Side-chain changes in a nanobody directed at PerR

How do you grip a surface whose acidic and polar groups are already comfortable in water? That is the problem at this site on the peroxide-responsive repressor PerR from Eubacteriales, where a helix lies beside loops rich in aspartate and glutamate. All structures and outcomes here come from computation, and none was measured in an experiment.

The target sequence is MAKRNFSSKRNAIYNAVCGTDTHPSARWVYDKLKPEIPDLSLGTVYRNIALFKDEGKVSVICNVNGEERIDGNTEPHPHFVCNKCKAVIDVEDNQNADDLKSQLAEEGFKVENRFVIYYGICPKCSAEVH

The starting nanobody, numbered sequentially along its chain, is QVQLVESGGGLVQPGGSLRLSCAASGFSFTLYPMNWVRQPPGKGLEWVSDINFNGILKTYADSVEGRFTIIRDNDKKMVYLQMTSLKTEDTAVYYCARGKGRPLSSGNPGNLYYEGQGTQVTVSS

Structure prediction before any mutation:
């Protein structure tokens, strides 16, 4: 009788995405929620994340190992992707990025979006390699 | 430079209400959870509440749940603590604190970034 309705599952999926800074995949969200919501399907998770993207509530940051990595914080900010552990990590924007945006504005460009991703080895993995 | 400026404290009778404010600057406000922490007279820091980056997830210490509400305004870079049904045990200096990472740190006042002077709340009959 008491099947969890679309709205209830929708809220749980959104809260799972927003409750972490690991930039989760849909599979991670499913695995996290399945114990609490036994009738949750992976298809429902994908469908809701697609709706959130269409509504501007989440962003796709990148694709790692064939899976989209999702951010519940849609305010533009840079990310770092570790080539070793595949972590997707928030990084602070800096003065140099602001300088280029200002230069473009002076040249008459109207900057609507900026996407910044760095690739390399994260601090955790860097400490492990020696 | 990270800055956190607390205000709104004062003297209030038991059962009263206060709203604390915290103005934040010098960091990407929406990347971090925010916290309220308090220091009762002669005691160490006691975690009170936290709120995630968009304000949807909130947690509270057992001693304040149901009486206090944490709120953030990302446009104004403000954090608030709405306190109601105040008790003498709520007397403390209240600090606004930023999380060191984006996950909530619920219950661990030593894992937070502090910058402000705090605001005094005194509840006395």

Every change is in the nanobody, and each candidate is built from and compared with the running best, initially this starting design.

The first candidate changes L to S at position 57 in CDR2, where leucine rests against N15 of the target helix. Predicted binding is reduced. No reliable binding pose emerges, so there are no new contacts to read, but serine may be too small and polar to cover that patch.

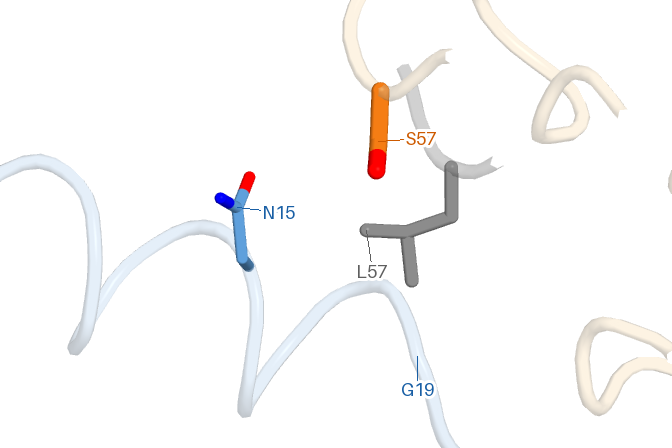
L to S at position 57, with the old side chain in gray, the new one in orange and target N15 and G19 in blue. Only one of the repeated predictions is pictured each time, with dashes for its possible hydrogen bonds; the text follows the consensus of the predictions, so the two can differ.

Next comes L to K at position 31 in CDR1, where leucine lies against target H77 and D90. This is predicted to be deleterious, and the complex cannot be modelled with confidence. Lysine looks attractive beside an aspartate, but partly burying its charge may cost more than the pairing returns.

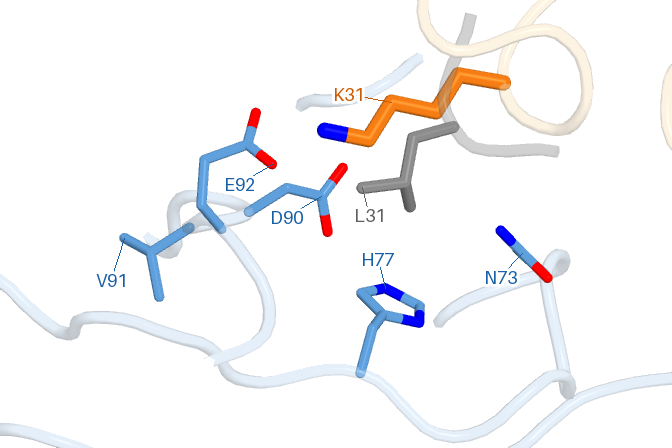
L to K at position 31, with target N73, H77, D90, V91 and E92.

The third candidate combines T to K at position 30, F to Q at position 53 and I to S at position 56. The threonine, in CDR1, hydrogen-bonds to target N73 and E75. In CDR2, the phenylalanine touches target C18, G72 and N73, and the isoleucine touches target Y14. The combination is predicted to bind worse, with no dependable placement. Lost nonpolar surface is a plausible cause, though the changes cannot be separated.

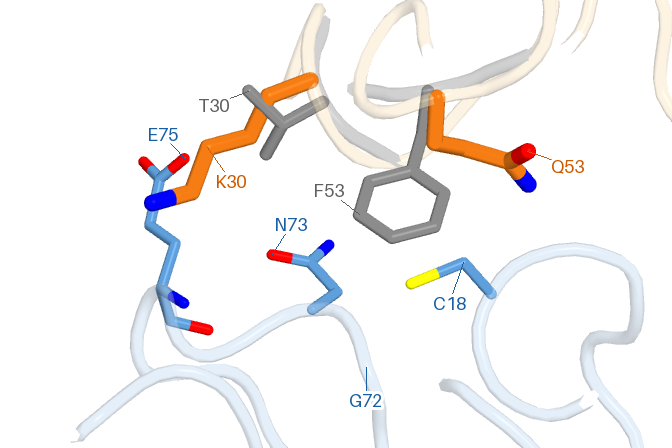
F to Q at position 53 and T to K at position 30, laid onto the earlier pose beside target C18, G72, N73 and E75.

Now take I to V at position 56, K to I at position 58 and L to V at position 112. The old isoleucine sits against target Y14, while the other two, in CDR2 and the framework, have no lasting target contact. Predicted binding is improved, and all three changes enter the running best. V56 touches target C18 as well as Y14, and the others still make no steady contact. The shorter branch may fit the helix more neatly, but indirect effects from its companions remain possible.

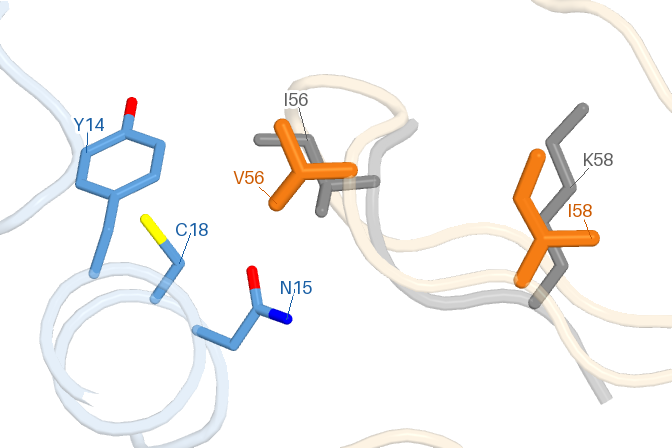
I to V at position 56 and K to I at position 58, with target Y14, N15 and C18.

The fifth candidate has T to S at position 30, V to I at position 56 and R to K at position 102. The threonine bonds to target N73 and E75, and the valine meets target Y14 and C18. The framework arginine leans on target D21 and forms salt bridges with D71 and D90. Predicted binding is greatly reduced, and the pose is uncertain. Lysine keeps the charge but lacks arginine's broad, flat set of hydrogen-bond donors, which could matter here, as could either accompanying change.

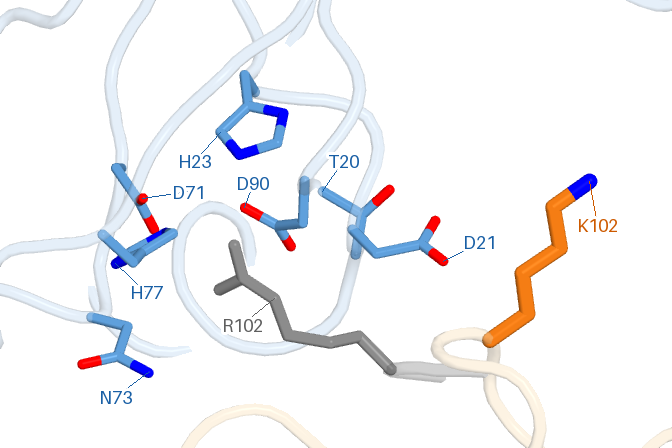
R to K at position 102, with target residues including D21, D71 and D90.

Another candidate makes L to G at position 31, F to W at position 53 and R to S at position 102. On the target, the leucine contacts H77, the phenylalanine C18, G72 and N73, and the arginine D21, D71 and D90. It is predicted to bind far worse, and no convincing complex forms in the model. Removing a side chain, enlarging a ring and losing a charge could each contribute.

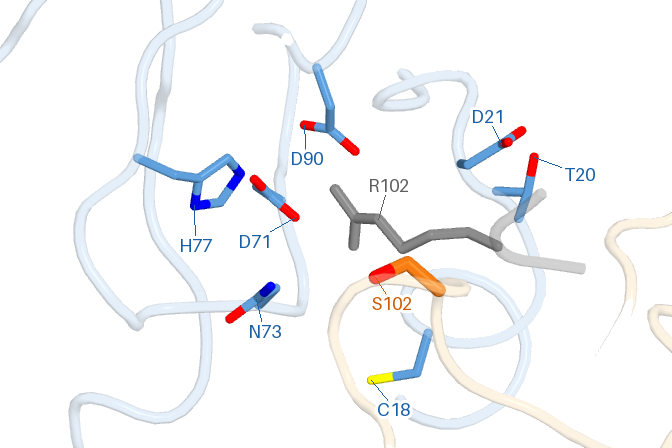
R to S at position 102, among target residues including D21, D71, H77 and D90.

The seventh candidate changes P to V at position 103, a framework residue touching target D21. Predicted binding is greatly improved, so valine joins the running best. It lies along target G19, T20 and D21, where the helix gives way to a loop. Broader packing probably helps, and removing the proline ring may free the backbone to settle. Elsewhere, binder L31 gains contact with target E75, and binder R102 gains a salt bridge to target E92. Binder S28 loses its hydrogen bond to that E92, and binder T30 lets go of E75.

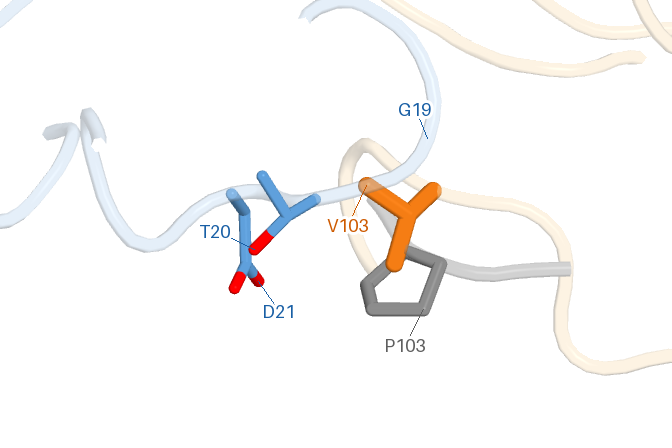
P to V at position 103, alongside target G19, T20 and D21.

Consider Y to N at position 32 in CDR1, where tyrosine hydrogen-bonds to target E92. The change is predicted to be strongly deleterious and leaves no trustworthy pose. Asparagine can donate hydrogen bonds too, but it probably cannot span the same distance.

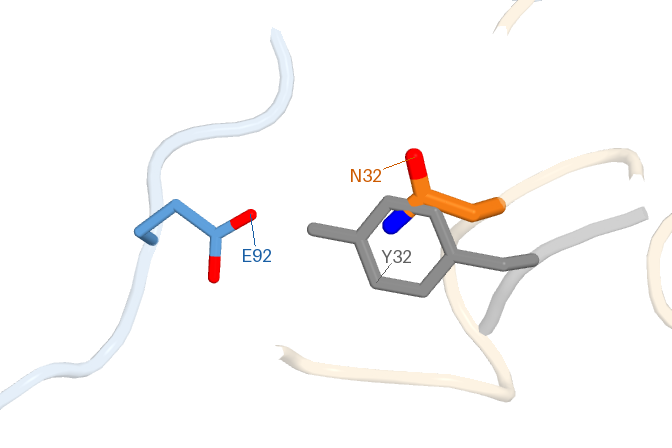
Y to N at position 32, with target E92.

The ninth candidate changes P to L at position 109, a framework site without persistent target contact. Predicted binding is essentially unchanged, and the running best keeps proline. Leucine does not engage the target either, which likely explains the indifference.

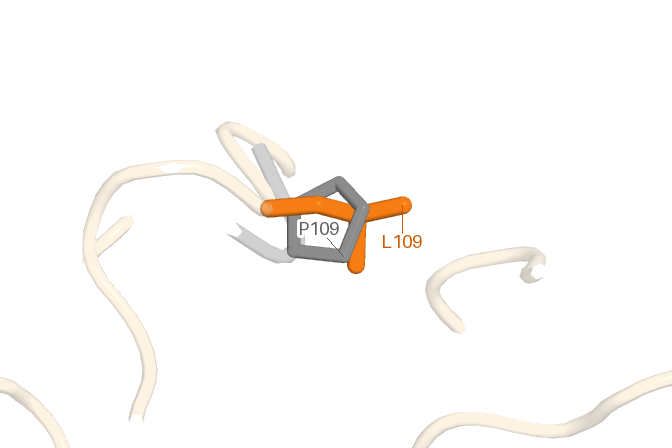
P to L at position 109, with no target residue near enough to draw.

Then come T to S at position 30, L to F at position 57 and Y to H at position 113. The threonine has a backbone hydrogen bond to target N73, the leucine touches target N15, and the framework tyrosine has no steady partner. This candidate is predicted to bind much worse. Yet S30 keeps the backbone bond and adds a bond to target E75, F57 covers target N15, C18 and G19, and H113 remains unengaged. The contacts do not explain the loss.

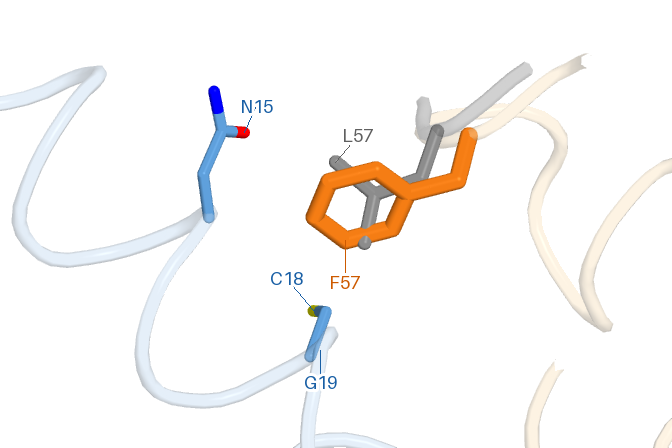
L to F at position 57, beside target N15, C18 and G19.

The eleventh candidate carries T to N at position 30, F to L at position 53 and L to S at position 57. These replace the threonine bonded to target N73, the ring against target C18, G72 and N73, and the leucine on target N15. Predicted binding is sharply reduced, with no reliable arrangement of the partners. Shrinking two CDR2 packing residues may be responsible, although position 30 could share the blame.

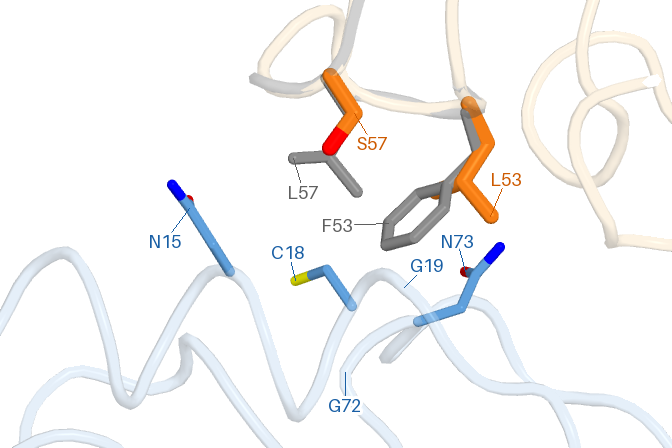
F to L at position 53 and L to S at position 57, laid onto the earlier pose with target N15, C18, G19, G72 and N73.

What about L to V at position 57 alone, again replacing the leucine on target N15? It is predicted to be highly deleterious. Valine still touches N15, while binder T30 gains a hydrogen bond to target E75 and binder N52 gains one to the backbone of target C18. These contacts give no clear explanation, though leucine's reach and shape may simply fit better.

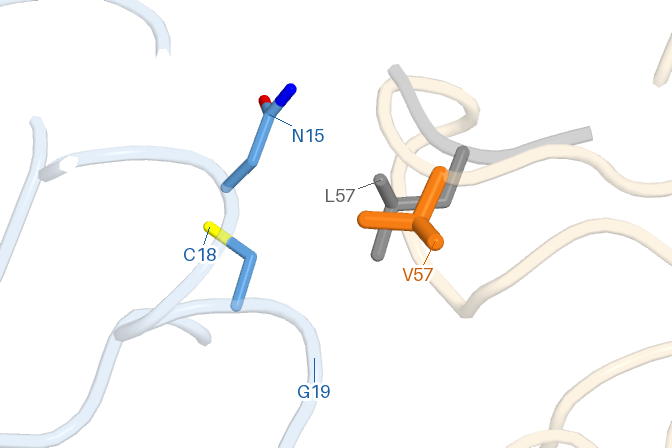
L to V at position 57, with target N15, C18 and G19.

The thirteenth candidate changes F to T at position 53, whose ring spans target C18, G72 and N73. Predicted binding is greatly reduced. Threonine only grazes N73. Binder S28, T30 and N54 pick up contacts with target E92, E75 and the G72 backbone respectively, while binder L31 loses E75. That reshuffling apparently cannot replace a large side chain bridging helix and loop.

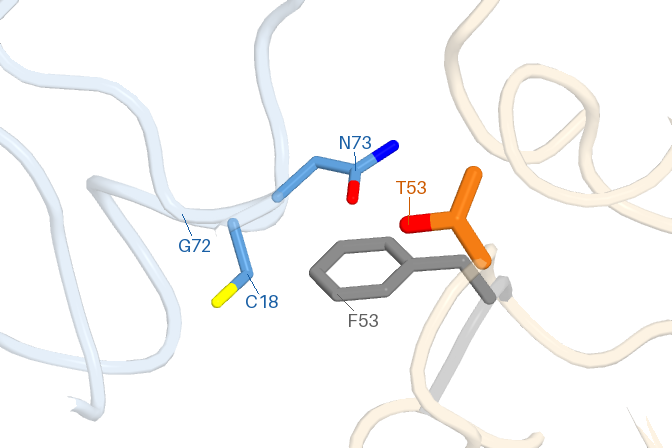
F to T at position 53, with target C18, G72 and N73.

Next are T to H at position 30, L to H at position 31 and R to N at position 102. The threonine bonds to target N73, the leucine touches target E75 and H77, and the arginine lies against target D90 while pairing with E92. Together they are predicted to be strongly deleterious. H30 touches target E75 without the N73 bond, H31 retains only target H77, and N102 contacts target D21 and hydrogen-bonds to D90. The missing salt bridge is one suspect among several.

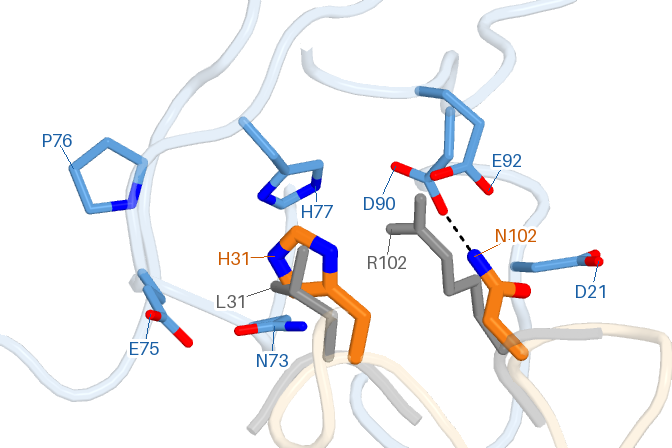
R to N at position 102 and L to H at position 31, with target residues including D21, E75, H77, D90 and E92.

The fifteenth candidate combines V to I at position 56, V to S at position 103 and G to R at position 107. The first valine meets target Y14 and C18, the second target G19 through D21, and the framework glycine has no stable contact. It is predicted to bind far worse. I56 keeps the same partners, R107 finds no steady one, and S103 hydrogen-bonds to the side chain and backbone of target D21. Binder S28, T30 and R102 regain hydrogen bonds, while binder L31 loses target E75. Bonds that compete with water may be a poor trade for valine's packing, but that change is not isolated.

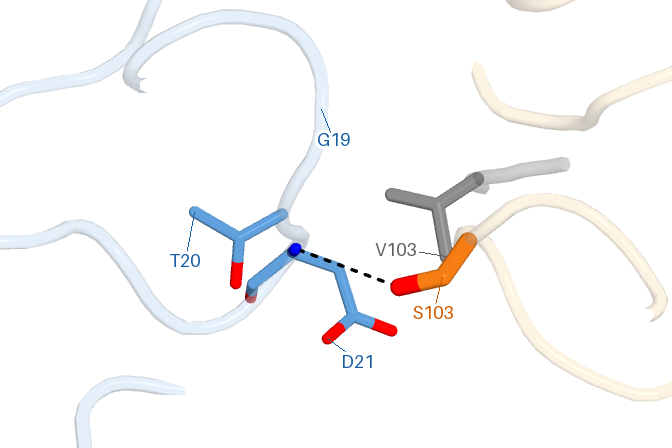
V to S at position 103, beside target G19, T20 and D21.

The sixteenth candidate changes F to S at position 53, replacing the ring on target C18, G72 and N73. Predicted binding is greatly reduced, and no pose is dependable. As with threonine, a small hydroxyl side chain probably leaves this surface uncovered.

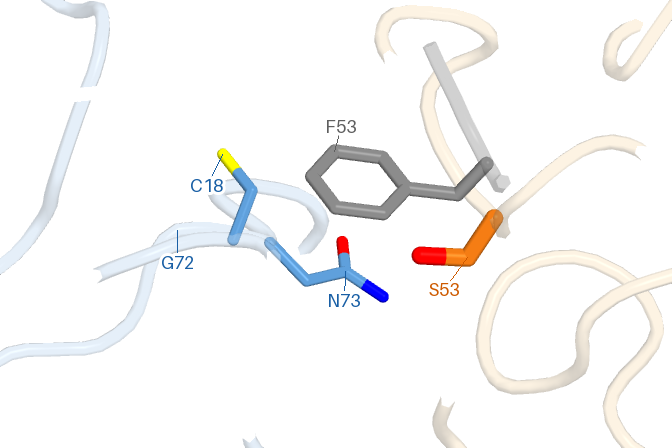
F to S at position 53, with target C18, G72 and N73.

The overall best is therefore the seventh candidate, carrying I to V at position 56, K to I at position 58, P to V at position 103 and L to V at position 112. It is predicted to bind far better than the start, with moderate confidence in its modelled interface.

Its sequence is QVQLVESGGGLVQPGGSLRLSCAASGFSFTLYPMNWVRQPPGKGLEWVSDINFNGVLITYADSVEGRFTIIRDNDKKMVYLQMTSLKTEDTAVYYCARGKGRVLSSGNPGNVYYEGQGTQVTVSS

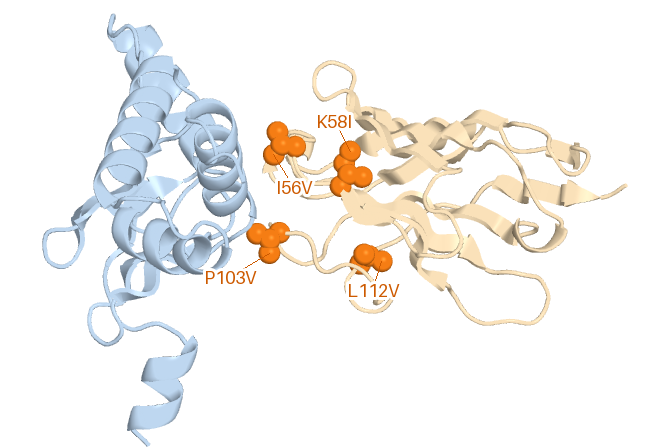
The final complex, with the target in pale blue, the nanobody in pale orange and side chains that differ from the start as orange spheres.

Against this target, the predictions favor well-fitted nonpolar side chains along the helix and its neighboring loops. The clearest evidence is for binder F53 across target C18, G72 and N73, binder L57 on target N15, and binder V103 along target G19 through D21. Binder V56 on target Y14 and C18 fits the pattern, although it is never tested alone, and binder N54 adds a hydrogen bond to the same tyrosine.

On the acidic side, they favor leucine at binder position 31 against target E75 and H77, and a long hydrogen-bond donor, binder Y32, reaching target E92. Binder R102, paired with that glutamate, and binder T30, bonded through the backbone to target N73, also look worth keeping, though only combined changes support this. The predictions argue against shrinking binder positions 32, 53 or 57, placing lysine at 31 just because acids are near, and giving up snug packing for extra hydrogen bonds.